# Mutating a minibinder against an RlpA-like barrel protein

The target is an RlpA-like protein from the Parcubacteria group, containing a double-psi beta-barrel domain.

Target sequence: MIRRGLVALTIIAIRTSDASKPMALGAKDIPSCQILGEAEVTYYGGDFHGRPMANGKVFDKEDPTIVASPILDMGRRVRITHVANRKSIEVVVQDRMPKDAPLNALDVSEAAARKLGIQTVGRARLFVEAY

The starting binder is a miniprotein of 91 residues.

Starting sequence: QPLLGNLPVLADLHYYPDPKTGEMLPAVNFFVGDLILVVFYHEPIPISDDPDDIEEFQKEAAREVVKALKAEEDPDEDMLAAIASLEKYLQ

Structure prediction before any mutation:
Amino acid sequence: MIRRGLVALTIIAIRTSDASKPMALGAKDIPSCQILGEAEVTYYGGDFHGRPMANGKVFDKEDPTIVASPILDMGRRVRITHVANRKSIEVVVQDRMPKDAPLNALDVSEAAARKLGIQTVGRARLFVEAY
Amino acid sequence: QPLLGNLPVLADLHYYPDPKTGEMLPAVNFFVGDLILVVFYHEPIPISDDPDDIEEFQKEAAREVVKALKAEEDPDEDMLAAIASLEKYLQ
């Protein structure tokens, strides 16, 4: 049951060419989630399997919820969307990338890469939202 | 000239936590050309797992996006193309 016109909502627009400047359409309240825009997403696997992650847990290349970031806090929920192949996943920041990586870069587990459809190509520019 | 409504539309219903209550609220992302339009709902709305119900909800969200885009005072070409493409998606 949907009550159009009685339901509070916010609409924002983001340009893929400049995702740092989201624009509210109509209402000016922007939700607390952070839209990071396009980011380079890669994956890691075998050589890291069984090693400790930055959150103290052991890296499992077959856990599709794992993402590493150079700057996002541990436990942060992240949604990654591959628009071209229509695949989306939700992952959780559990590991750290070197700080000399691009600040918006993400490195997902091998299992997450398979779900996103990027395992063969190895990297892609994908749409990223943090909550 | 080619019709502006030829851009593919990807609609993606998902859920985000209400920062005040932790309750899961719906959001719909629309990927249209160089624009990404996101509708955040501020109330829980029951939406079944039936694909037809999901599609209808996404179309309701798309109607709100079109209304908001048409209300913009000075729309650029990307916004105009998104309007046309979303109107075709709604057909």
């Amino acid at each position: 049951m949907i009550r159009r016109g009685l339901v509070a909502l916010t609409i924002i627009a983001i340009r893929t060419s400049d995702a740092s400047k989201p624009m509210a359409l109509g209402a000016k309240d922007i939700p607390s989630c952070q839209i990071l825009g396009e980011a380079e997403v890669t994956y890691y696997g075998g050589d890291f399997h069984g090693r400790p992650m930055a959150n103290g847990k052991v890296f499992d290349k077959e856990d599709p919820t794992i993402v590493a970031s150079p700057i996002l806090d541990m436990g942060r929920r992240v949604r990654i969307t591959h628009v071209a192949n229509r695949k989306s996943i939700e992952v959780v920041v559990q590991d750290r990338m070197p700080k000399d990586a691009p600040l918006n870069a993400l490195d997902v587990s091998e299992a997450a890469a398979r779900k996103l459809g990027i395992q063969t190509v190895g990297r892609a520019r994908l749409f990223v939202e943090a909550y | 000239q080619p019709l502006l409504g030829n851009l593919p539309v990807l609609a993606d219903l998902h859920y985000y936590p209400d920062p005040k209550t932790g309750e899961m609220l719906p959001a719909v992302n629309f990927f249209v050309g160089d624009l990404i339009l996101v509708v955040f709902y501020h109330e829980p709305i029951p939406i079944s797992d039936d694909p037809d119900d999901i599609e209808e909800f996404q179309k309701e969200a798309a109607r709100e996006v079109v209304k908001a885009l048409k209300a913009e005072e000075d729309p650029d070409e990307d916004m105009l193309a998104a309007i046309a493409s979303l109107e075709k998606y709604l057909q």

The site includes an extended stretch of the target from Ala8 to Thr16, which pairs backbone to backbone with the binder's third strand. The binder's first two strands meet a neighbouring target surface formed by Arg79, Thr81, Val83, Arg86, Ser88, Phe127, Glu129 and Tyr131, while its helices lie near the target's Met23 and Leu25.

Nothing here has been tested at the bench: the structures and all effects on binding are computed. Each step mutates the best design so far and is compared with it.

## 1. Would H14F/F40L be expected to mature affinity?

No, predicted affinity stays about flat. In the binder's first strand, His14 packs against the target's Arg79 and Tyr131 and hydrogen bonds to the latter. Phe14 cannot make that bond and settles instead against the target's Ile35, Gly37, Glu38 and Phe127. In the third strand, Leu40 keeps the backbone pairing with target Thr10 but loses the phenyl ring's contacts with target Ile12, Pro31 and Cys33. Gains and losses may cancel, and the starting design stays in place.

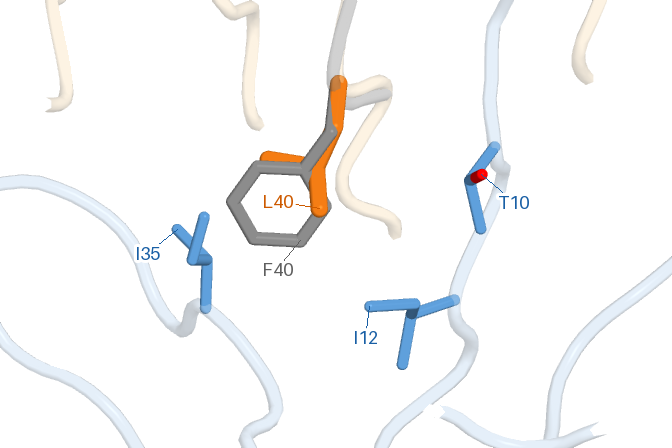
F40L near target Thr10, Ile12 and Ile35, with the old binder laid onto the new pose, the old side chain in gray, the new one in orange and target residues in blue. Only one of the repeated predictions is pictured each time, with dashes for its possible hydrogen bonds; the text goes by what most predictions agree on, which may be fewer bonds.

## 2. Is I36V/V38I predicted to be favourable or unfavourable for binding?

Favourable, by the prediction. Both positions lie in the binder's third strand and stay beta-branched, a shape that suits a sheet. Residue 36 still pairs with target Ile14 and touches Thr16 and Phe127, and residue 38 still pairs with and rests against target Ile12. Elsewhere, the backbone of binder Val9 gains a hydrogen bond to target Arg86, and binder Arg63 is no longer close to the like-charged target Arg4. Shifting one methyl group along the strand may improve the fit, though the local contacts do not show how. Both mutations are carried forward.

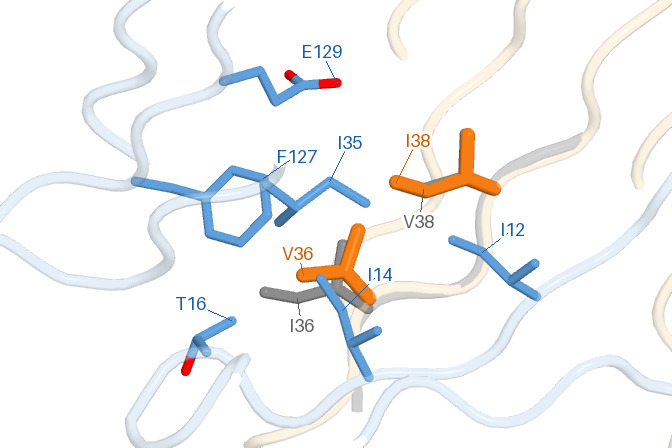
I36V/V38I with target Ile12, Ile14, Thr16 and Phe127.

## 3. Following P17F/F31W, how does predicted binding compare with the best design so far?

It is predicted to be worse. Binder residue 17, in the first strand, touches target Tyr131 as either proline or phenylalanine. In the second strand, Phe31 lies across the target's Thr81, Val83 and Phe127, whereas Trp31 retains only Thr81. The binder shifts, gaining a salt bridge from its Glu72 to target Lys28 but losing hydrogen bonds to target Arg86, Ser88 and Tyr131. The indole may be too bulky for this patch, although removing the proline could also disturb the strand. The pair is dropped.

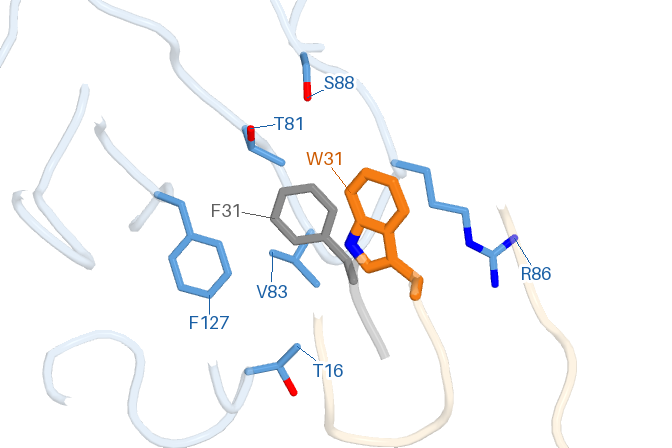
F31W with target Thr81, Val83 and Phe127.

## 4. Is H42R/E64D predicted to strengthen or weaken binding?

It is predicted to strengthen it. Binder residue 42 sits in the loop after the third strand. Arginine preserves histidine's backbone pairing with target Ala8, its packing against Ala8 and Leu9, and a hydrogen bond to Thr10. Being longer, it also reaches target Pro31 and the backbone of Asp29. In the first helix, Glu64 lies against target Leu9, while the shorter Asp64 only grazes Leu9 and Ile11. Binder Glu60 also gains a salt bridge to target Arg4. The arginine's reach is a plausible contributor, but the mutations are not separated here. Both are kept.

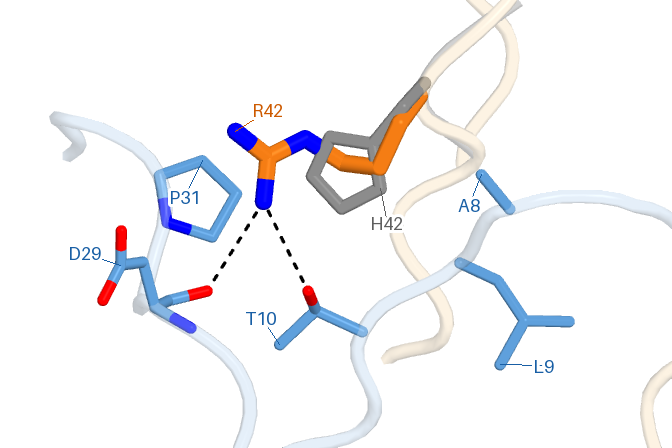
H42R with target Ala8, Leu9, Thr10, Asp29 and Pro31.

## 5. Would Y41I/E60Q count as affinity-maturing in the model?

No, it erodes predicted affinity severely, and the variant has no reliable placement on the target. Before the change, Tyr41 in the binder's third strand covers target Val7 and Leu9, and Glu60 in the first helix pairs with target Arg4. Isoleucine offers less surface than the aromatic ring, and glutamine lacks the charge. Either loss could matter, and neither mutation is retained.

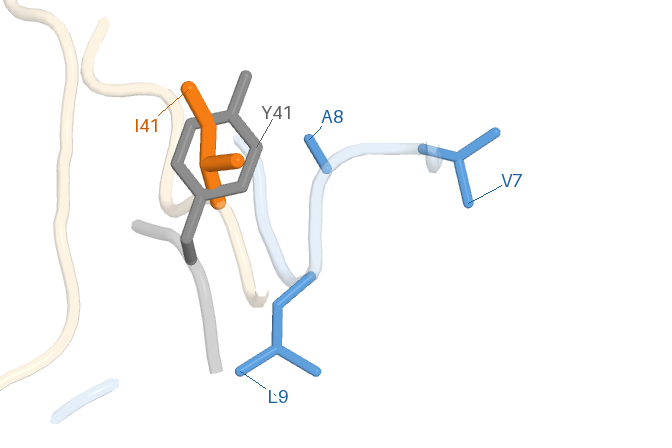
Y41I with target Val7, Ala8 and Leu9.

## 6. Does the prediction rate F40L/R42H as favourable or unfavourable for binding?

It rates the pair unfavourable. Returning binder residue 42 to histidine gives up the reach to target Pro31 and Asp29. Leu40 this time maintains its contacts with target Thr10, Ile12 and Pro31, although binder Ile38 moves from target Ile12 to Ile35 and binder His14 leaves target Tyr131. Because F40L is also part of the neutral first step, suspicion falls more on the loss of arginine, though that is an inference. The binder keeps Phe40 and Arg42.

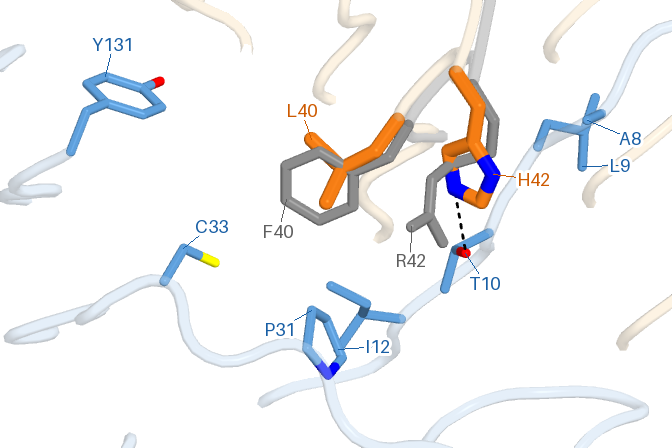
F40L/R42H with target Ala8, Leu9, Thr10, Ile12 and Pro31.

## 7. With D12R/L35K, how is the binder expected to compare with the best design so far?

It is expected to bind far worse, and no dependable complex emerges. Asp12, in the binder's first strand, normally forms a salt bridge with target Arg79 and a hydrogen bond with Ser88. Leu35, in the third strand, rests against target Arg15. Each mutation thus puts a positive charge where it would face a target arginine, making repulsion a likely explanation. Both are discarded.

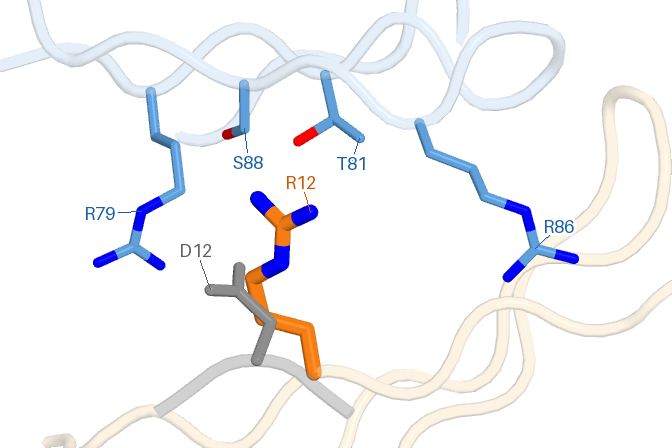
D12R with target Arg79, Arg86 and Ser88.

## 8. Does L10V/E60S strengthen or weaken modelled binding?

It weakens modelled binding. In the binder's first strand, Val10 touches target Val83 and Arg86 just as leucine does, but neighbouring Val9 loses its backbone hydrogen bond to Arg86. Ser60 replaces the salt bridge to target Arg4 with a hydrogen bond from the backbone. New contacts from binder Asp34 to target Arg15 and Thr16 evidently do not compensate. As in step 5, removing Glu60 accompanies a decline, but again a second mutation shares the change. The variant is set aside.

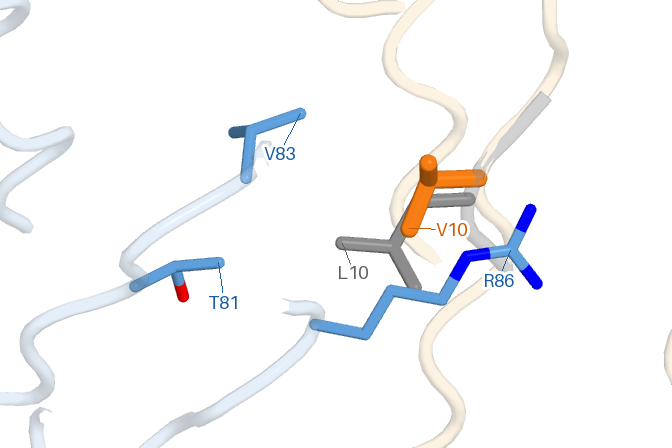
L10V with target Thr81, Val83 and Arg86.

## 9. Would D34N/V36Y be considered affinity-maturing, going by the prediction?

No, predicted affinity falls. Asn34, in the binder loop before the third strand, stays paired with target Thr16. Tyr36 keeps valine's contacts with target Ile14 and Phe127, leaves Thr16, and extends to Val83 and Thr81, hydrogen bonding to the latter. This is the patch binder Phe31 occupies, and Phe31 now also meets target Arg86. Meanwhile the binder's Val9, Asp12 and His14 lose contacts with target Arg86, Ser88 and Tyr131 respectively. The large ring may crowd the neighbouring strands despite its own new contacts. Neither mutation is kept.

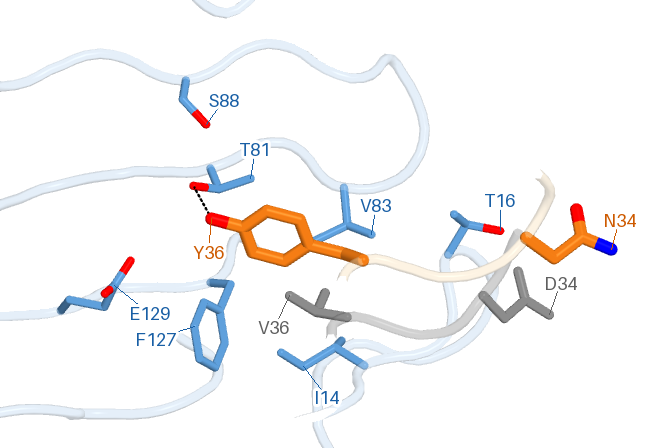
D34N/V36Y with target Ile14, Thr16, Thr81, Val83 and Phe127.

## 10. Is L10F/P46W expected to be favourable or unfavourable for binding?

It is expected to be favourable. Binder Leu10 lies against target Val83 and Arg86, while Phe10 lies against Thr81 and Arg86. A flat aromatic ring can pack well along an arginine, which may help here. Binder residue 46, in a loop, makes no lasting target contact as proline or tryptophan, so any effect it has is probably indirect. Binder Asp78 adds packing against target Arg15. Binder Arg42 lets go of target Asp29 and Pro31, suggesting those contacts are dispensable. Both mutations join the best design so far.

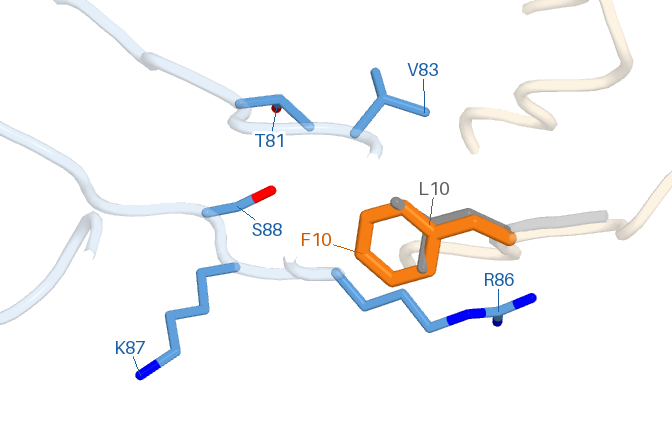
L10F with target Thr81, Val83 and Arg86.

## 11. After L37A/F40W, how does computed binding compare with the best design so far?

Computed binding is much worse, and the binder cannot be positioned with confidence. Both mutations fall in its third strand. Alanine removes most of the side chain that meets target Ala13, while tryptophan adds bulk where Phe40 fits against target Ile12, Pro31 and Cys33. A gap at one position, crowding at the other, or both could upset the strand pairing. The pair is dropped.

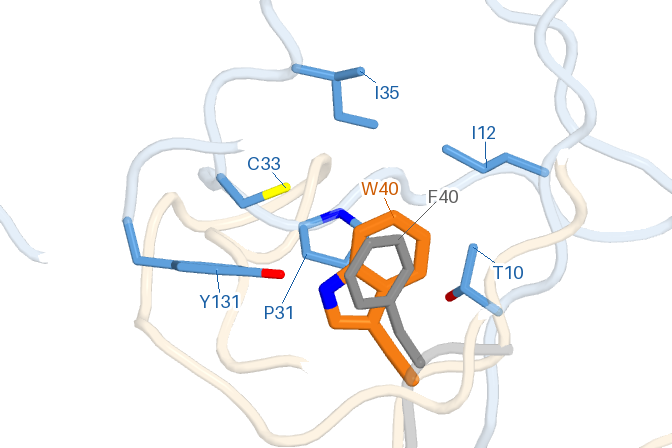
F40W with target Thr10, Ile12, Pro31 and Cys33, the variant laid onto the earlier design's pose.

## 12. Is F10I/F31Y predicted to tighten or loosen binding?

It is predicted to loosen it greatly. Binder Ile10 trades target Thr81 for Val83 while still touching Arg86, and binder Val9 loses its hydrogen bond to Arg86. Tyr31 keeps phenylalanine's contacts with target Thr81, Val83 and Phe127. The added hydroxyl may sit poorly on this largely nonpolar patch, but such modest contact changes do not account for the size of the drop. Both phenylalanines stay.

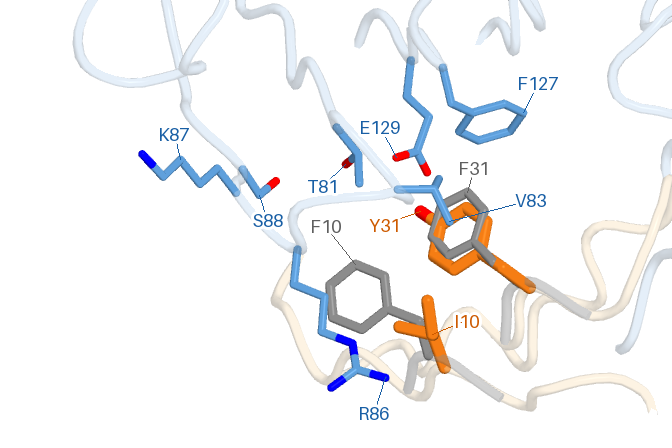
F10I/F31Y with target Thr81, Val83, Arg86 and Phe127.

## 13. Would F10N/F31V be predicted to mature affinity?

No, predicted affinity drops steeply, with no trustworthy binding arrangement. The binder's two phenyl rings together cover target Thr81, Val83, Arg86 and Phe127. A small polar asparagine and a short valine probably leave much of that surface uncovered, though their separate effects are unknown. Neither is carried forward.

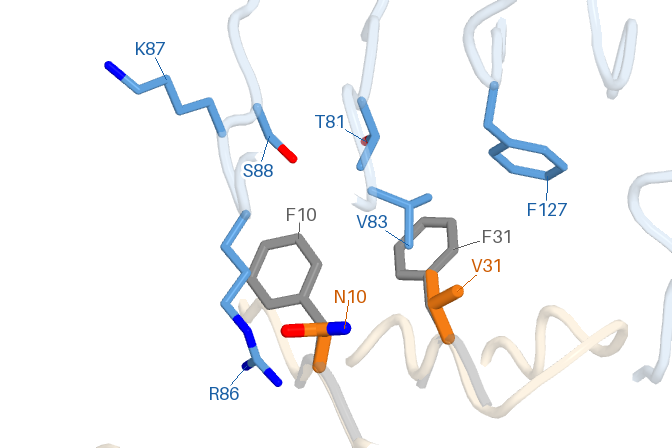
F10N/F31V with target Thr81, Val83, Arg86 and Phe127, the variant laid onto the earlier design's pose.

## 14. Is H14N/F57I favourable or unfavourable for predicted binding?

It is strongly unfavourable in the prediction, which settles on no convincing complex. Binder His14 packs against target Arg79 and Tyr131. Since phenylalanine is tolerated there in step 1, asparagine's lack of a ring may matter. Phe57, in the binder's first helix, has no persistent target contact by this stage, but isoleucine could alter the binder's own packing. The variant is discarded.

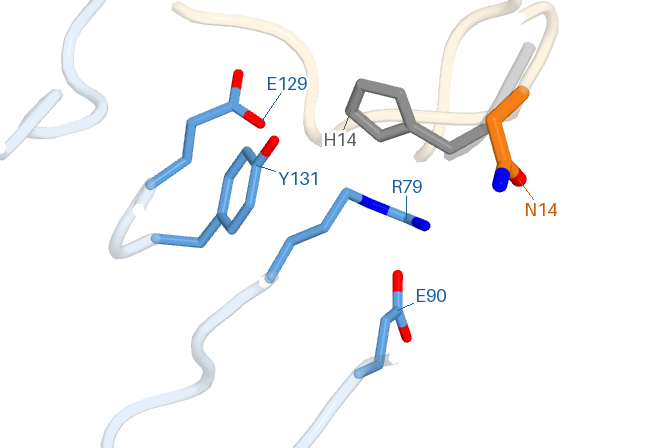
H14N with target Arg79, Glu129 and Tyr131.

## 15. Following F10E/F31Y, how is the binder predicted to compare with the best design so far?

It is predicted to bind far worse. Binder Glu10 forms a salt bridge with target Arg86 but loses the ring's contact with Thr81. Binder Tyr31 holds target Thr81 and Val83 but not Phe127, and Val9 again loses its bond to target Arg86. A new charge pair is therefore not enough to rescue this variant. Since step 12 also contains F31Y, the tyrosine, the loss of Phe10, or both may be responsible. The pair is not kept.

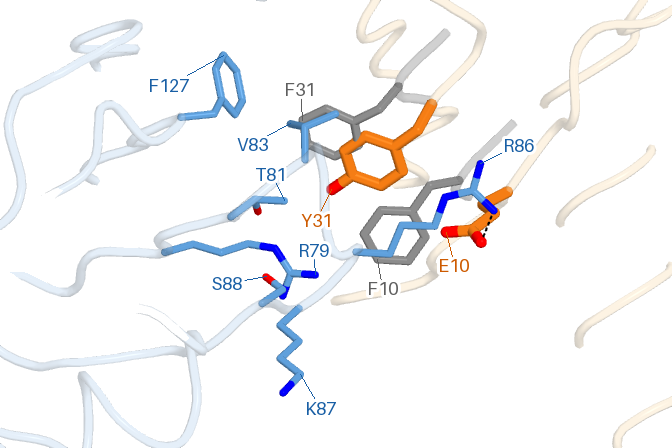
F10E/F31Y with target Thr81, Val83, Arg86 and Phe127.

## 16. Is Y16L/E43V expected to strengthen or weaken binding?

It is expected to weaken it sharply, and the binder's position becomes uncertain. Tyr16, in the binder's first strand, packs against target Tyr131, an aromatic pairing that leucine cannot reproduce. Glu43, in a binder loop, only brushes target Leu6, Val7 and Ala8. The contacts point more toward the lost ring, although valine might change the loop's shape. Both mutations are dropped.

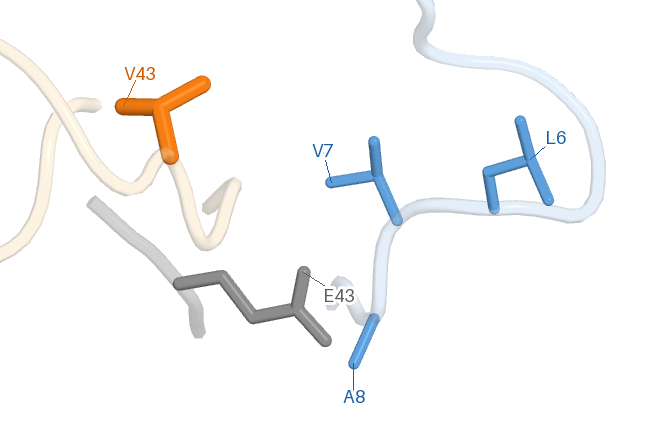
E43V with target Leu6, Val7 and Ala8, the variant laid onto the earlier design's pose.

## 17. Would D76H/D78I be an affinity-maturing change in the model?

No, it erodes modelled affinity heavily. Binder Asp76, in a loop, and Asp78, in the second helix, both form salt bridges with target Arg15. Neither replacement holds any steady contact with the target. The binder shifts, and its Leu35, Arg42 and Ala68 come away from target Arg15, Leu9 and Leu25 respectively. The acidic pair appears to anchor this end of the interface, and both aspartates stay.

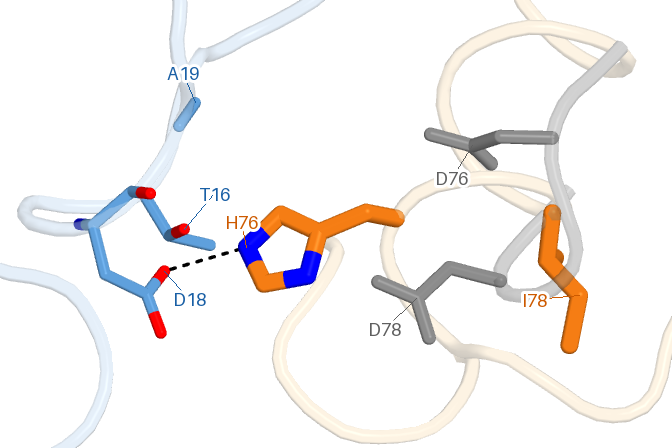
D76H/D78I near target Thr16, Asp18 and Ala19, with the old binder laid onto the new pose.

## Which design comes out best?

The design from step 10 does, carrying L10F/I36V/V38I/H42R/P46W/E64D. It is predicted to bind far better than the starting design, and its interface is modelled with confidence.

Final sequence: QPLLGNLPVFADLHYYPDPKTGEMLPAVNFFVGDLVLIVFYREPIWISDDPDDIEEFQKEAARDVVKALKAEEDPDEDMLAAIASLEKYLQ

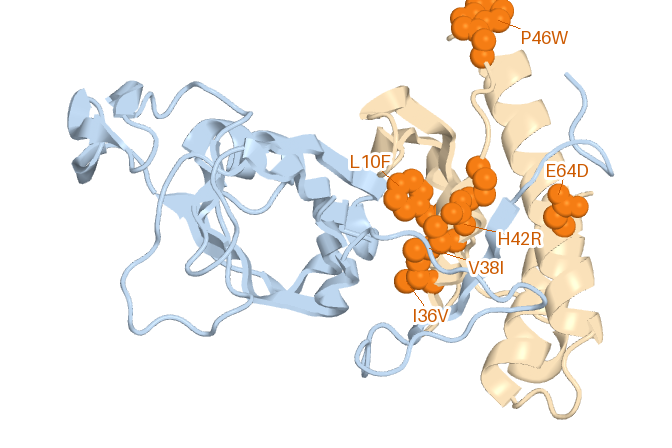
The whole final complex, with the target in pale blue, the binder in pale orange and side chains that differ from the start as orange spheres.

## What does this target want from a binder?

Because the mutations come in pairs, preferences at single positions are inferences. The predictions favour a binder strand, residues 34 to 42, paired with the target from Thr16 to Ala8. Along it they favour compact hydrophobic side chains, with Leu35, Val36, Leu37 and Ile38, followed by Phe40, Tyr41 and Arg42.

On the neighbouring surface, they favour binder Phe10 and Phe31 over target Thr81, Val83, Arg86 and Phe127, and rings at binder positions 14 and 16 near target Tyr131. They also favour acidic partners for the target's arginines: Asp12 for Arg79, and Asp76 and Asp78 for Arg15. Binder Glu60 seems worth keeping too, although its bridge to target Arg4 is not a feature of the final interface.

The predictions argue against positive charges at binder positions 12 and 35, bulkier rings at 31, 36 and 40, and small or polar replacements for the phenylalanines at 10 and 31. They also disfavour gaining a hydrogen bond or salt bridge at the expense of the surrounding packing.